Engineer: The target is a WG repeat protein from Sphingobacteriaceae, possibly a single domain of it.

Target sequence: MNENQFVFSNGYTLTFDHPVGQHLIVDDVIIIRLTIPPKEKYDQNVFAFSTSGDFLWRIPRVPLFYEGDDCPYIGLDNHKNGHITLFNWCDTAVIVDAQTGQIIDKYNSK

Starting nanobody, numbered sequentially along the chain: EVQLVESGGGLVQAGGSLRLSCVASGITSSLLTMAWYRQPPGNERDWVATINTLGTYYADSVKGRFTVSRDNAKNTLYLQMNSLEPEDTATYYCWDNFTDIWGQGTLVTVSS

The predicted pose of the binder on its target:
Amino acid sequence: MNENQFVFSNGYTLTFDHPVGQHLIVDDVIIIRLTIPPKEKYDQNVFAFSTSGDFLWRIPRVPLFYEGDDCPYIGLDNHKNGHITLFNWCDTAVIVDAQTGQIIDKYNSK
Amino acid sequence: EVQLVESGGGLVQAGGSLRLSCVASGITSSLLTMAWYRQPPGNERDWVATINTLGTYYADSVKGRFTVSRDNAKNTLYLQMNSLEPEDTATYYCWDNFTDIWGQGTLVTVSS
Repeated sequence: MNENQFVFSNGYTLTFDHPVGQHLIVDDVIIIRLTIPPKEKYDQNVFAFSTSGDFLWRIPRVPLFYEGDDCPYIGLDNHKNGHITLFNWCDTAVIVDAQTGQIIDKYNSK
Repeated sequence: EVQLVESGGGLVQAGGSLRLSCVASGITSSLLTMAWYRQPPGNERDWVATINTLGTYYADSVKGRFTVSRDNAKNTLYLQMNSLEPEDTATYYCWDNFTDIWGQGTLVTVSS
């Protein structure tokens, strides 16, 4: 099985440029986080799709609390009210609306 | 690459209406999820509305007054703004989610 692939329930297969590291399902939205190798600058590694594979949003660039290189997201967690929490390698947590990808809040996760 | 150009802003009295347009050019095949934001004078950029393949979504402050729509044949995103209030005064920006590209903005001034 190709680790860069995600297979939707309707059989549609999407191939990413990096391995799928984690996925989460919130209110019929599939949130996919890619695993980014050490030292690679890639901070927009979270995508959302409908259950049938229609693109919904990609995490935009978000100013971080700490100075540093473009830092990938390393974790996804369910939050309440249809929101999700994205954990950034550089100690920033970002709360987004699962349907729109709109940034609701961010905080220092250290 | 995509380029976004907003138009339709101007001076309008409270209670009035405006329709903003955002014309996309360049490689537009990725224009699936787009949004309007606004930046009131001296403040941060605030989300206004999003359109994606599932539907349209609005900030509470504009629900029932603003309508986002698009014409994919013309690569154009629209924002119909009705019942305008002085608090709607801002520079309005068109944004493409996938490319994270912003337009240059169009100024809307609502006078009392």

Analyst: All structures and effects on binding here come from computation, not from experiment.

Engineer: Assess whether T33A, in the nanobody's CDR1, damages binding.

Analyst: It doesn't; predicted binding is stable. T33 rests against target L56 and hydrogen-bonds to its backbone, whereas alanine only grazes target F55 and L56. Nanobody T53 picks up a hydrogen bond to the F55 backbone, which may compensate. The starting design remains the current lead.

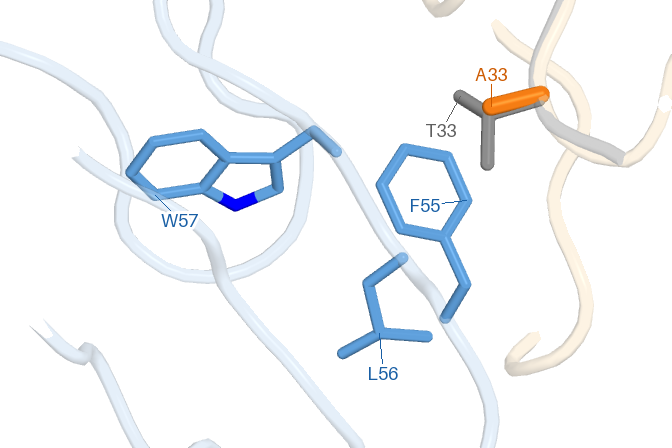
T33A near target F55, L56 and W57, with the old side chain gray, the new one orange and target residues blue. In every panel, a dashed line is a polar contact in that particular model; the discussion ignores those that don't recur across predictions.

Engineer: Assume N52S+Y57D were introduced in CDR2. Is binding predicted to drop?

Analyst: Yes, steeply. N52 hydrogen-bonds to the backbone of target Q99, while Y57 hydrogen-bonds to Q99 and lies against it and T100. Shorter side chains may not reach that loop, but the candidate has no reliable pose, and neither mutation can be singled out.

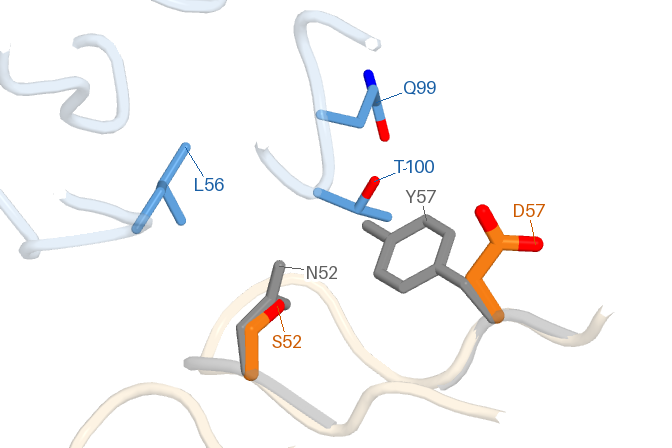
N52S+Y57D laid onto the earlier design's pose, beside target L56, Q99 and T100.

Engineer: Is binding lost with N52S+Y57F?

Analyst: Yes, predicted binding declines sharply, again without a trustworthy pose. Phenylalanine keeps the ring at nanobody position 57, yet that is not enough. Suspicion falls on the shared N52S, although both candidates also remove the tyrosine hydroxyl.

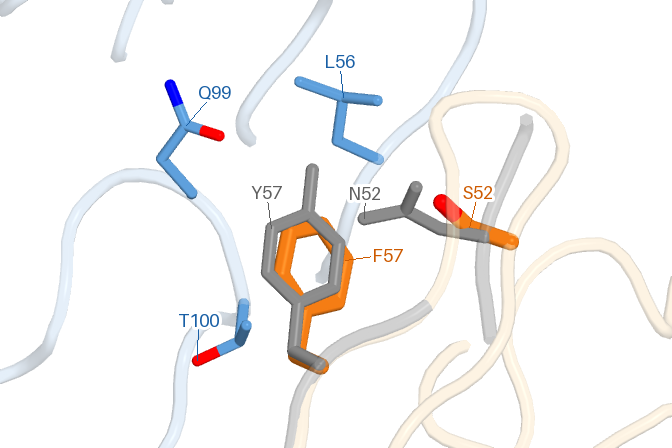
N52S+Y57F superimposed on the earlier design's pose, near target L56, Q99 and T100.

Engineer: Assess whether Y57Q alone harms binding.

Analyst: It does; modelled binding suffers badly, and the pose is uncertain. Glutamine can form hydrogen bonds but has no broad, flat face to lay against target Q99 and T100. I infer that the ring matters here.

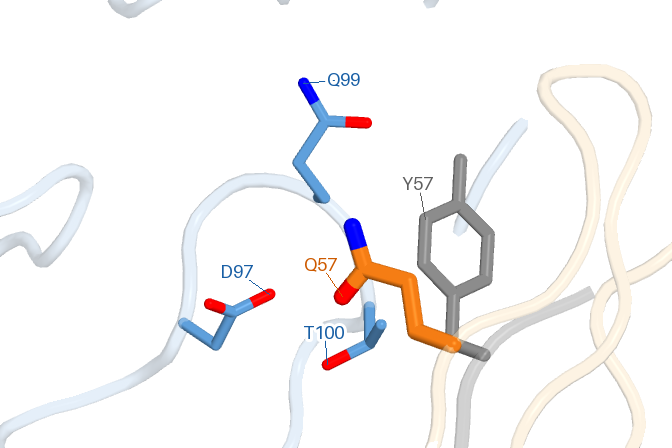
Y57Q with target D97, Q99 and T100.

Engineer: Assume we introduce T53A in CDR2. Does predicted binding fall?

Analyst: No, it's predicted to rise. Threonine only brushes target D54, F55 and L56, while alanine settles against D54. Removing a branched side chain may let the loop fit more snugly. The gain comes even though nanobody D100 loses its hydrogen bond to the backbone of target R61. This candidate becomes the current lead.

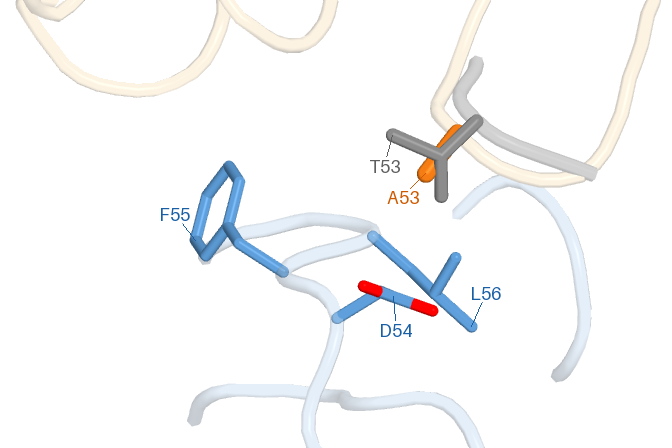
T53A beside target D54, F55 and L56.

Engineer: Is binding lost with N52M+D100G?

Analyst: Yes, the predicted decline is large, and no dependable pose emerges. Methionine lacks the amide that lets N52 bond to the target's Q99 backbone. D100, in CDR3, only skims target Q44, P60 and R61, but glycine could loosen that loop. Either mutation may be responsible.

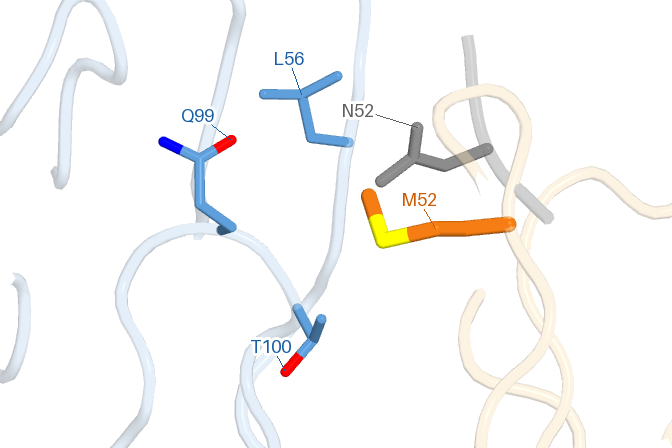
N52M near target L56, Q99 and T100.

Engineer: Assess whether F98R, in CDR3, weakens binding.

Analyst: It does; computed binding suffers. F98 sits against target F55 and R58, and arginine keeps only the F55 contact. Trading an aromatic ring for a positive charge near R58 plausibly brings poorer packing and some repulsion.

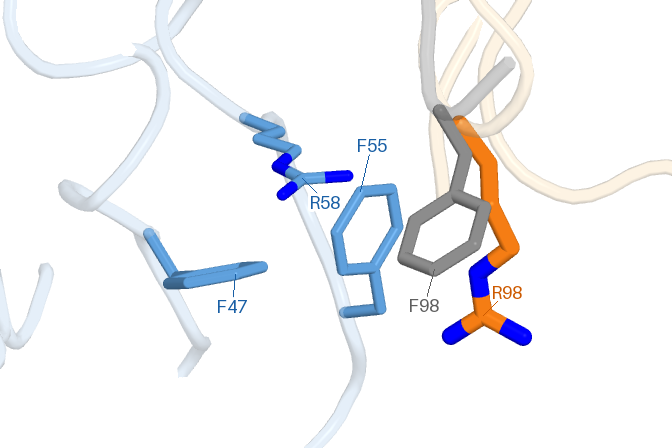
F98R with target F47, F55 and R58.

Engineer: Assume L32Y+N97Y were introduced. Is binding expected to drop?

Analyst: No, it's expected to stay level. In CDR1, Y32 gives up leucine's contact with target F55. In CDR3, Y97 loses asparagine's hydrogen bond to the target's R58 backbone, but keeps W57, reaches F55 and T100, and hydrogen-bonds to Q102 and the T100 backbone. Nanobody T33, N52 and F98 also gain contacts. Gains and losses may cancel, and the current lead still carries only T53A.

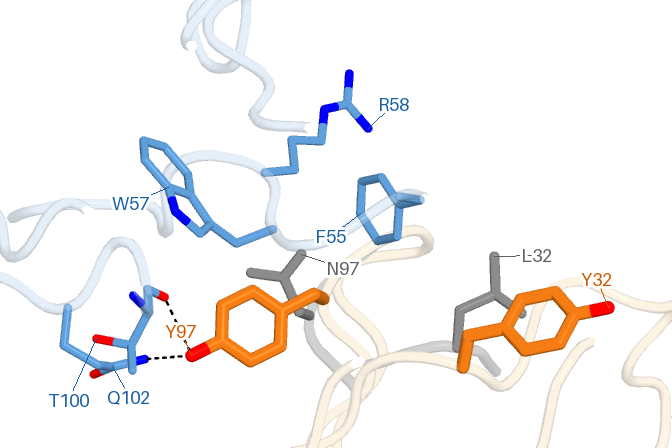
L32Y+N97Y among target F55, W57, R58, T100 and Q102.

Engineer: Is binding lost with D100L?

Analyst: Yes, predicted binding declines heavily. Aspartate lightly touches target Q44, P60 and R61, leucine lightly touches Q44 and R58, and nanobody N52 gains contact with target L56. These contacts don't explain the loss. Perhaps a negative charge suits the nearby arginines, or aspartate helps shape CDR3.

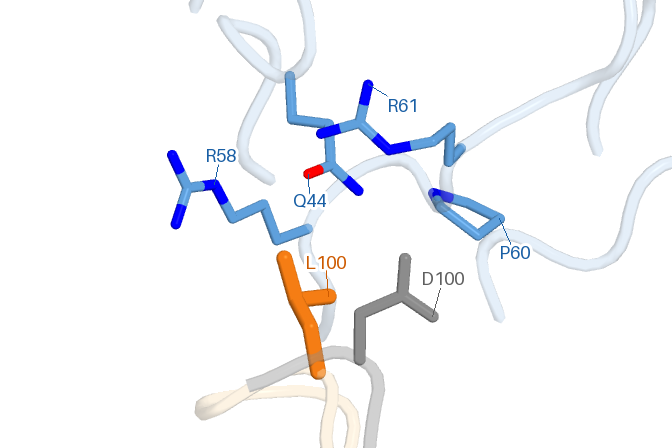
D100L near target Q44, R58, P60 and R61.

Engineer: Assess whether T33A+Y57F damages binding.

Analyst: It doesn't; predicted binding improves. A33 trades threonine's hydrogen bond and packing at target L56 for contact with F55. F57 covers target Q99 and T100 as tyrosine does, and tyrosine's hydrogen bond is already absent in the current lead. Nanobody N52 gains contact with target L56, and L54 with Q99, suggesting a closer CDR2 fit.

Neither mutation is isolated on this background, so the credit goes to the pair. Tolerance of F57 also points to N52S as the likelier problem in N52S+Y57F. The current lead is now T33A+T53A+Y57F.

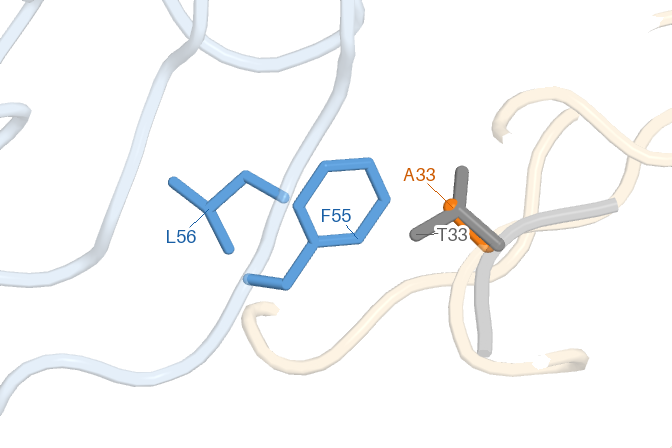
T33A beside target F55 and L56.

Engineer: Assume N52R were introduced. Is binding predicted to drop?

Analyst: Yes, drastically, and the pose becomes unreliable. N52 nestles against target L56 while bonding to the Q99 backbone. Arginine is probably too long for that space. Together with the serine and methionine candidates, this suggests the site needs both asparagine's size and its amide.

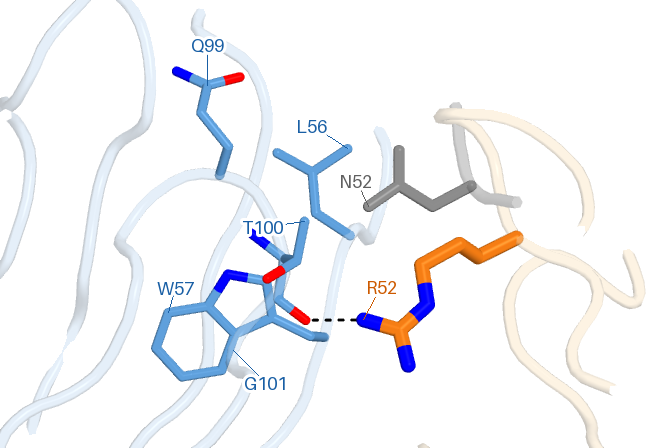
N52R among target L56, W57, Q99, T100 and G101.

Engineer: Is binding lost with A53G+N97T?

Analyst: Yes, modelled binding declines greatly. Glycine gives up alanine's contact with target D54 and may make CDR2 more flexible. T97 retains target W57 and the hydrogen bond to the R58 backbone, but no longer packs against R58. Nanobody L32 also leaves target F55. New hydrogen bonds from nanobody N52, F98 and D100 apparently can't offset the lost packing, though the mutations' shares are unknown.

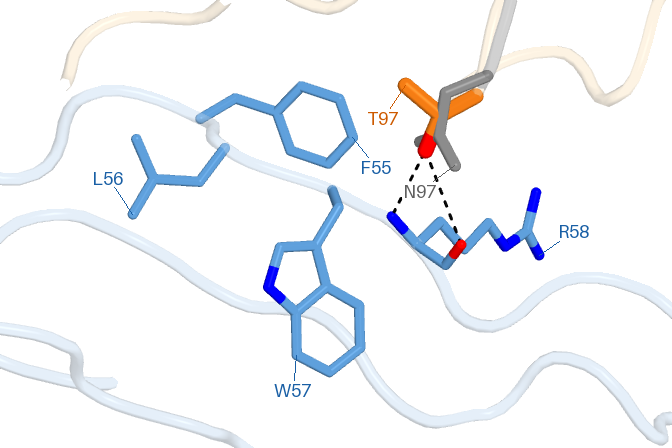
N97T with target F55, L56, W57 and R58.

Engineer: Assess whether L54P+D100Y harms binding.

Analyst: It does; predicted binding suffers severely, with no credible pose. L54, in CDR2, rests on target L56 and Q99, and proline could shorten that reach and distort the loop. Tyrosine replaces the aspartate near target Q44 and R61, where leucine also fares poorly. Either could account for the result.

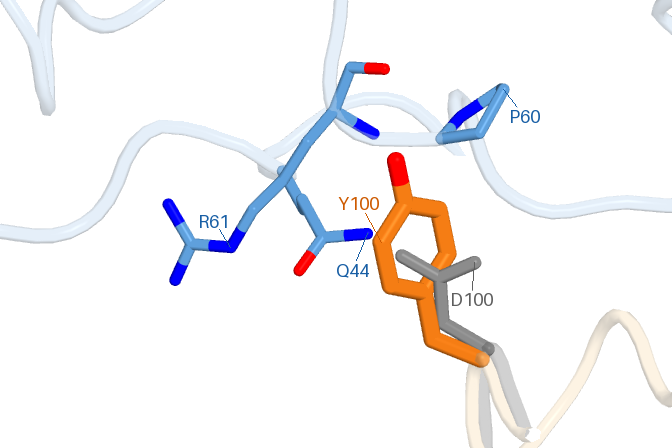
D100Y laid onto the earlier design's pose, near target Q44, P60 and R61.

Engineer: Assume L54M+F98Y were introduced. Is binding expected to fall?

Analyst: No, it's predicted to stay level. Methionine keeps leucine's contacts with target L56 and Q99 and extends to V29, while tyrosine meets target F55 as phenylalanine does. Preserving a flexible nonpolar chain and an aromatic ring seems sufficient, but the extra reach brings no clear benefit. The current lead stands.

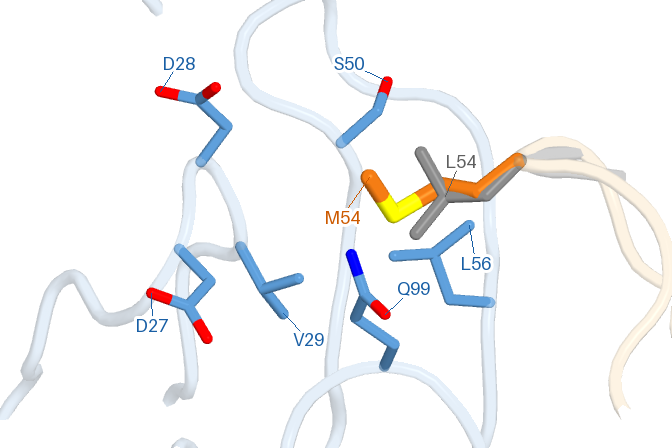
L54M among target D27, D28, V29, S50, L56 and Q99.

Engineer: Is binding lost with A33H+F98I?

Analyst: Yes, the computed decline is steep. H33 keeps target F55, bonds to its backbone and adds contact with L56. However, I98 hardly reaches F55, and nanobody L32 loses it too. Histidine may crowd the site, or the missing ring at 98 may cost more than histidine adds; this candidate can't separate the two.

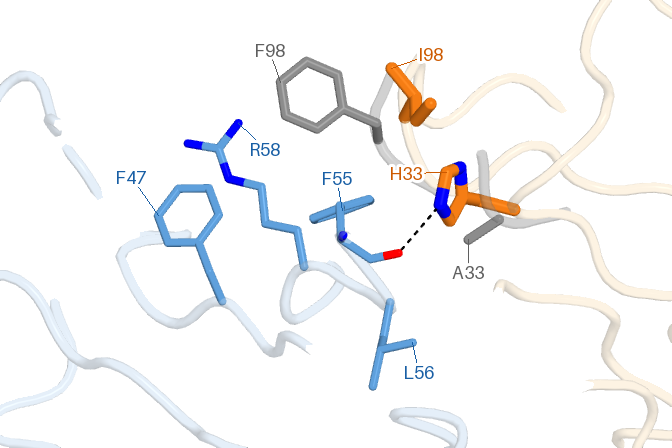
A33H+F98I with target F47, F55, L56 and R58.

Engineer: Assess whether L54H+N97I damages binding.

Analyst: It does; predicted binding suffers greatly. H54 keeps target L56, reaches D28 and S50, and hydrogen-bonds to Q99. I97 keeps target W57 and R58 and adds F55, but cannot make asparagine's hydrogen bond to the R58 backbone. Nanobody L32 again loses F55. Partly burying a polar histidine or leaving that backbone without a partner could be costly, but the contacts don't settle it.

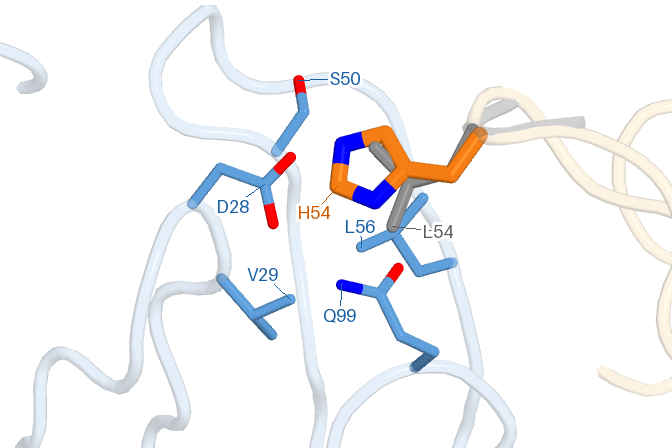
L54H among target D28, V29, S50, L56 and Q99.

Engineer: Which design comes out best overall?

Analyst: The current lead, T33A+T53A+Y57F. It is predicted to bind far better than the starting design, and its modelled interface is confident.

Final sequence: EVQLVESGGGLVQAGGSLRLSCVASGITSSLLAMAWYRQPPGNERDWVATINALGTFYADSVKGRFTVSRDNAKNTLYLQMNSLEPEDTATYYCWDNFTDIWGQGTLVTVSS

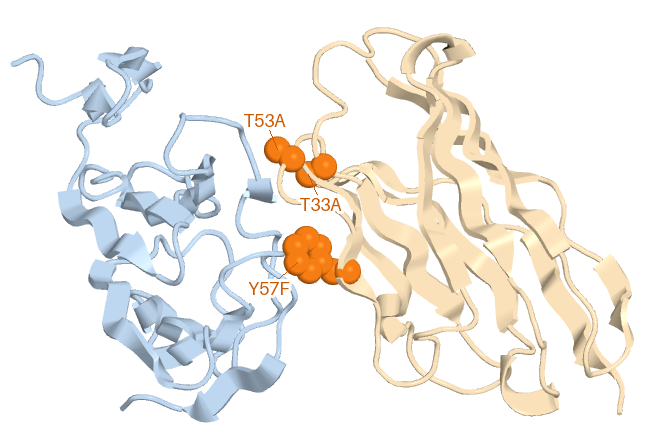
The whole final complex, with the target pale blue, the nanobody pale orange and side chains that differ from the start as orange spheres.

Engineer: What does this target want from a binder?

Analyst: The predictions favor close packing along target D54 to R58 and around Q99 and T100. Nanobody L32, A33 and F98 gather on target F55, with a ring preferred at 98, while a small alanine at 53 fits against target D54. Position 54 accepts leucine or methionine over target L56 and Q99, and 57 wants an aromatic ring, with no hydroxyl needed.

Asparagine is favored at nanobody 52 and is a sound choice at 97, bonding to the target's Q99 and R58 backbones respectively. D100 is best kept despite its slight contact. Nanobody W47, T50 and W95 meet target Q102, T100 and P60 respectively, but no candidate varies them.

The predictions argue against arginine at nanobody 52 or 98, glutamine at 57 and leucine at 100. Glycine at 53 and proline at 54 are suspect, though seen only in pairs. Extra hydrogen bonds are not enough on their own, especially when packing on target F55 slips.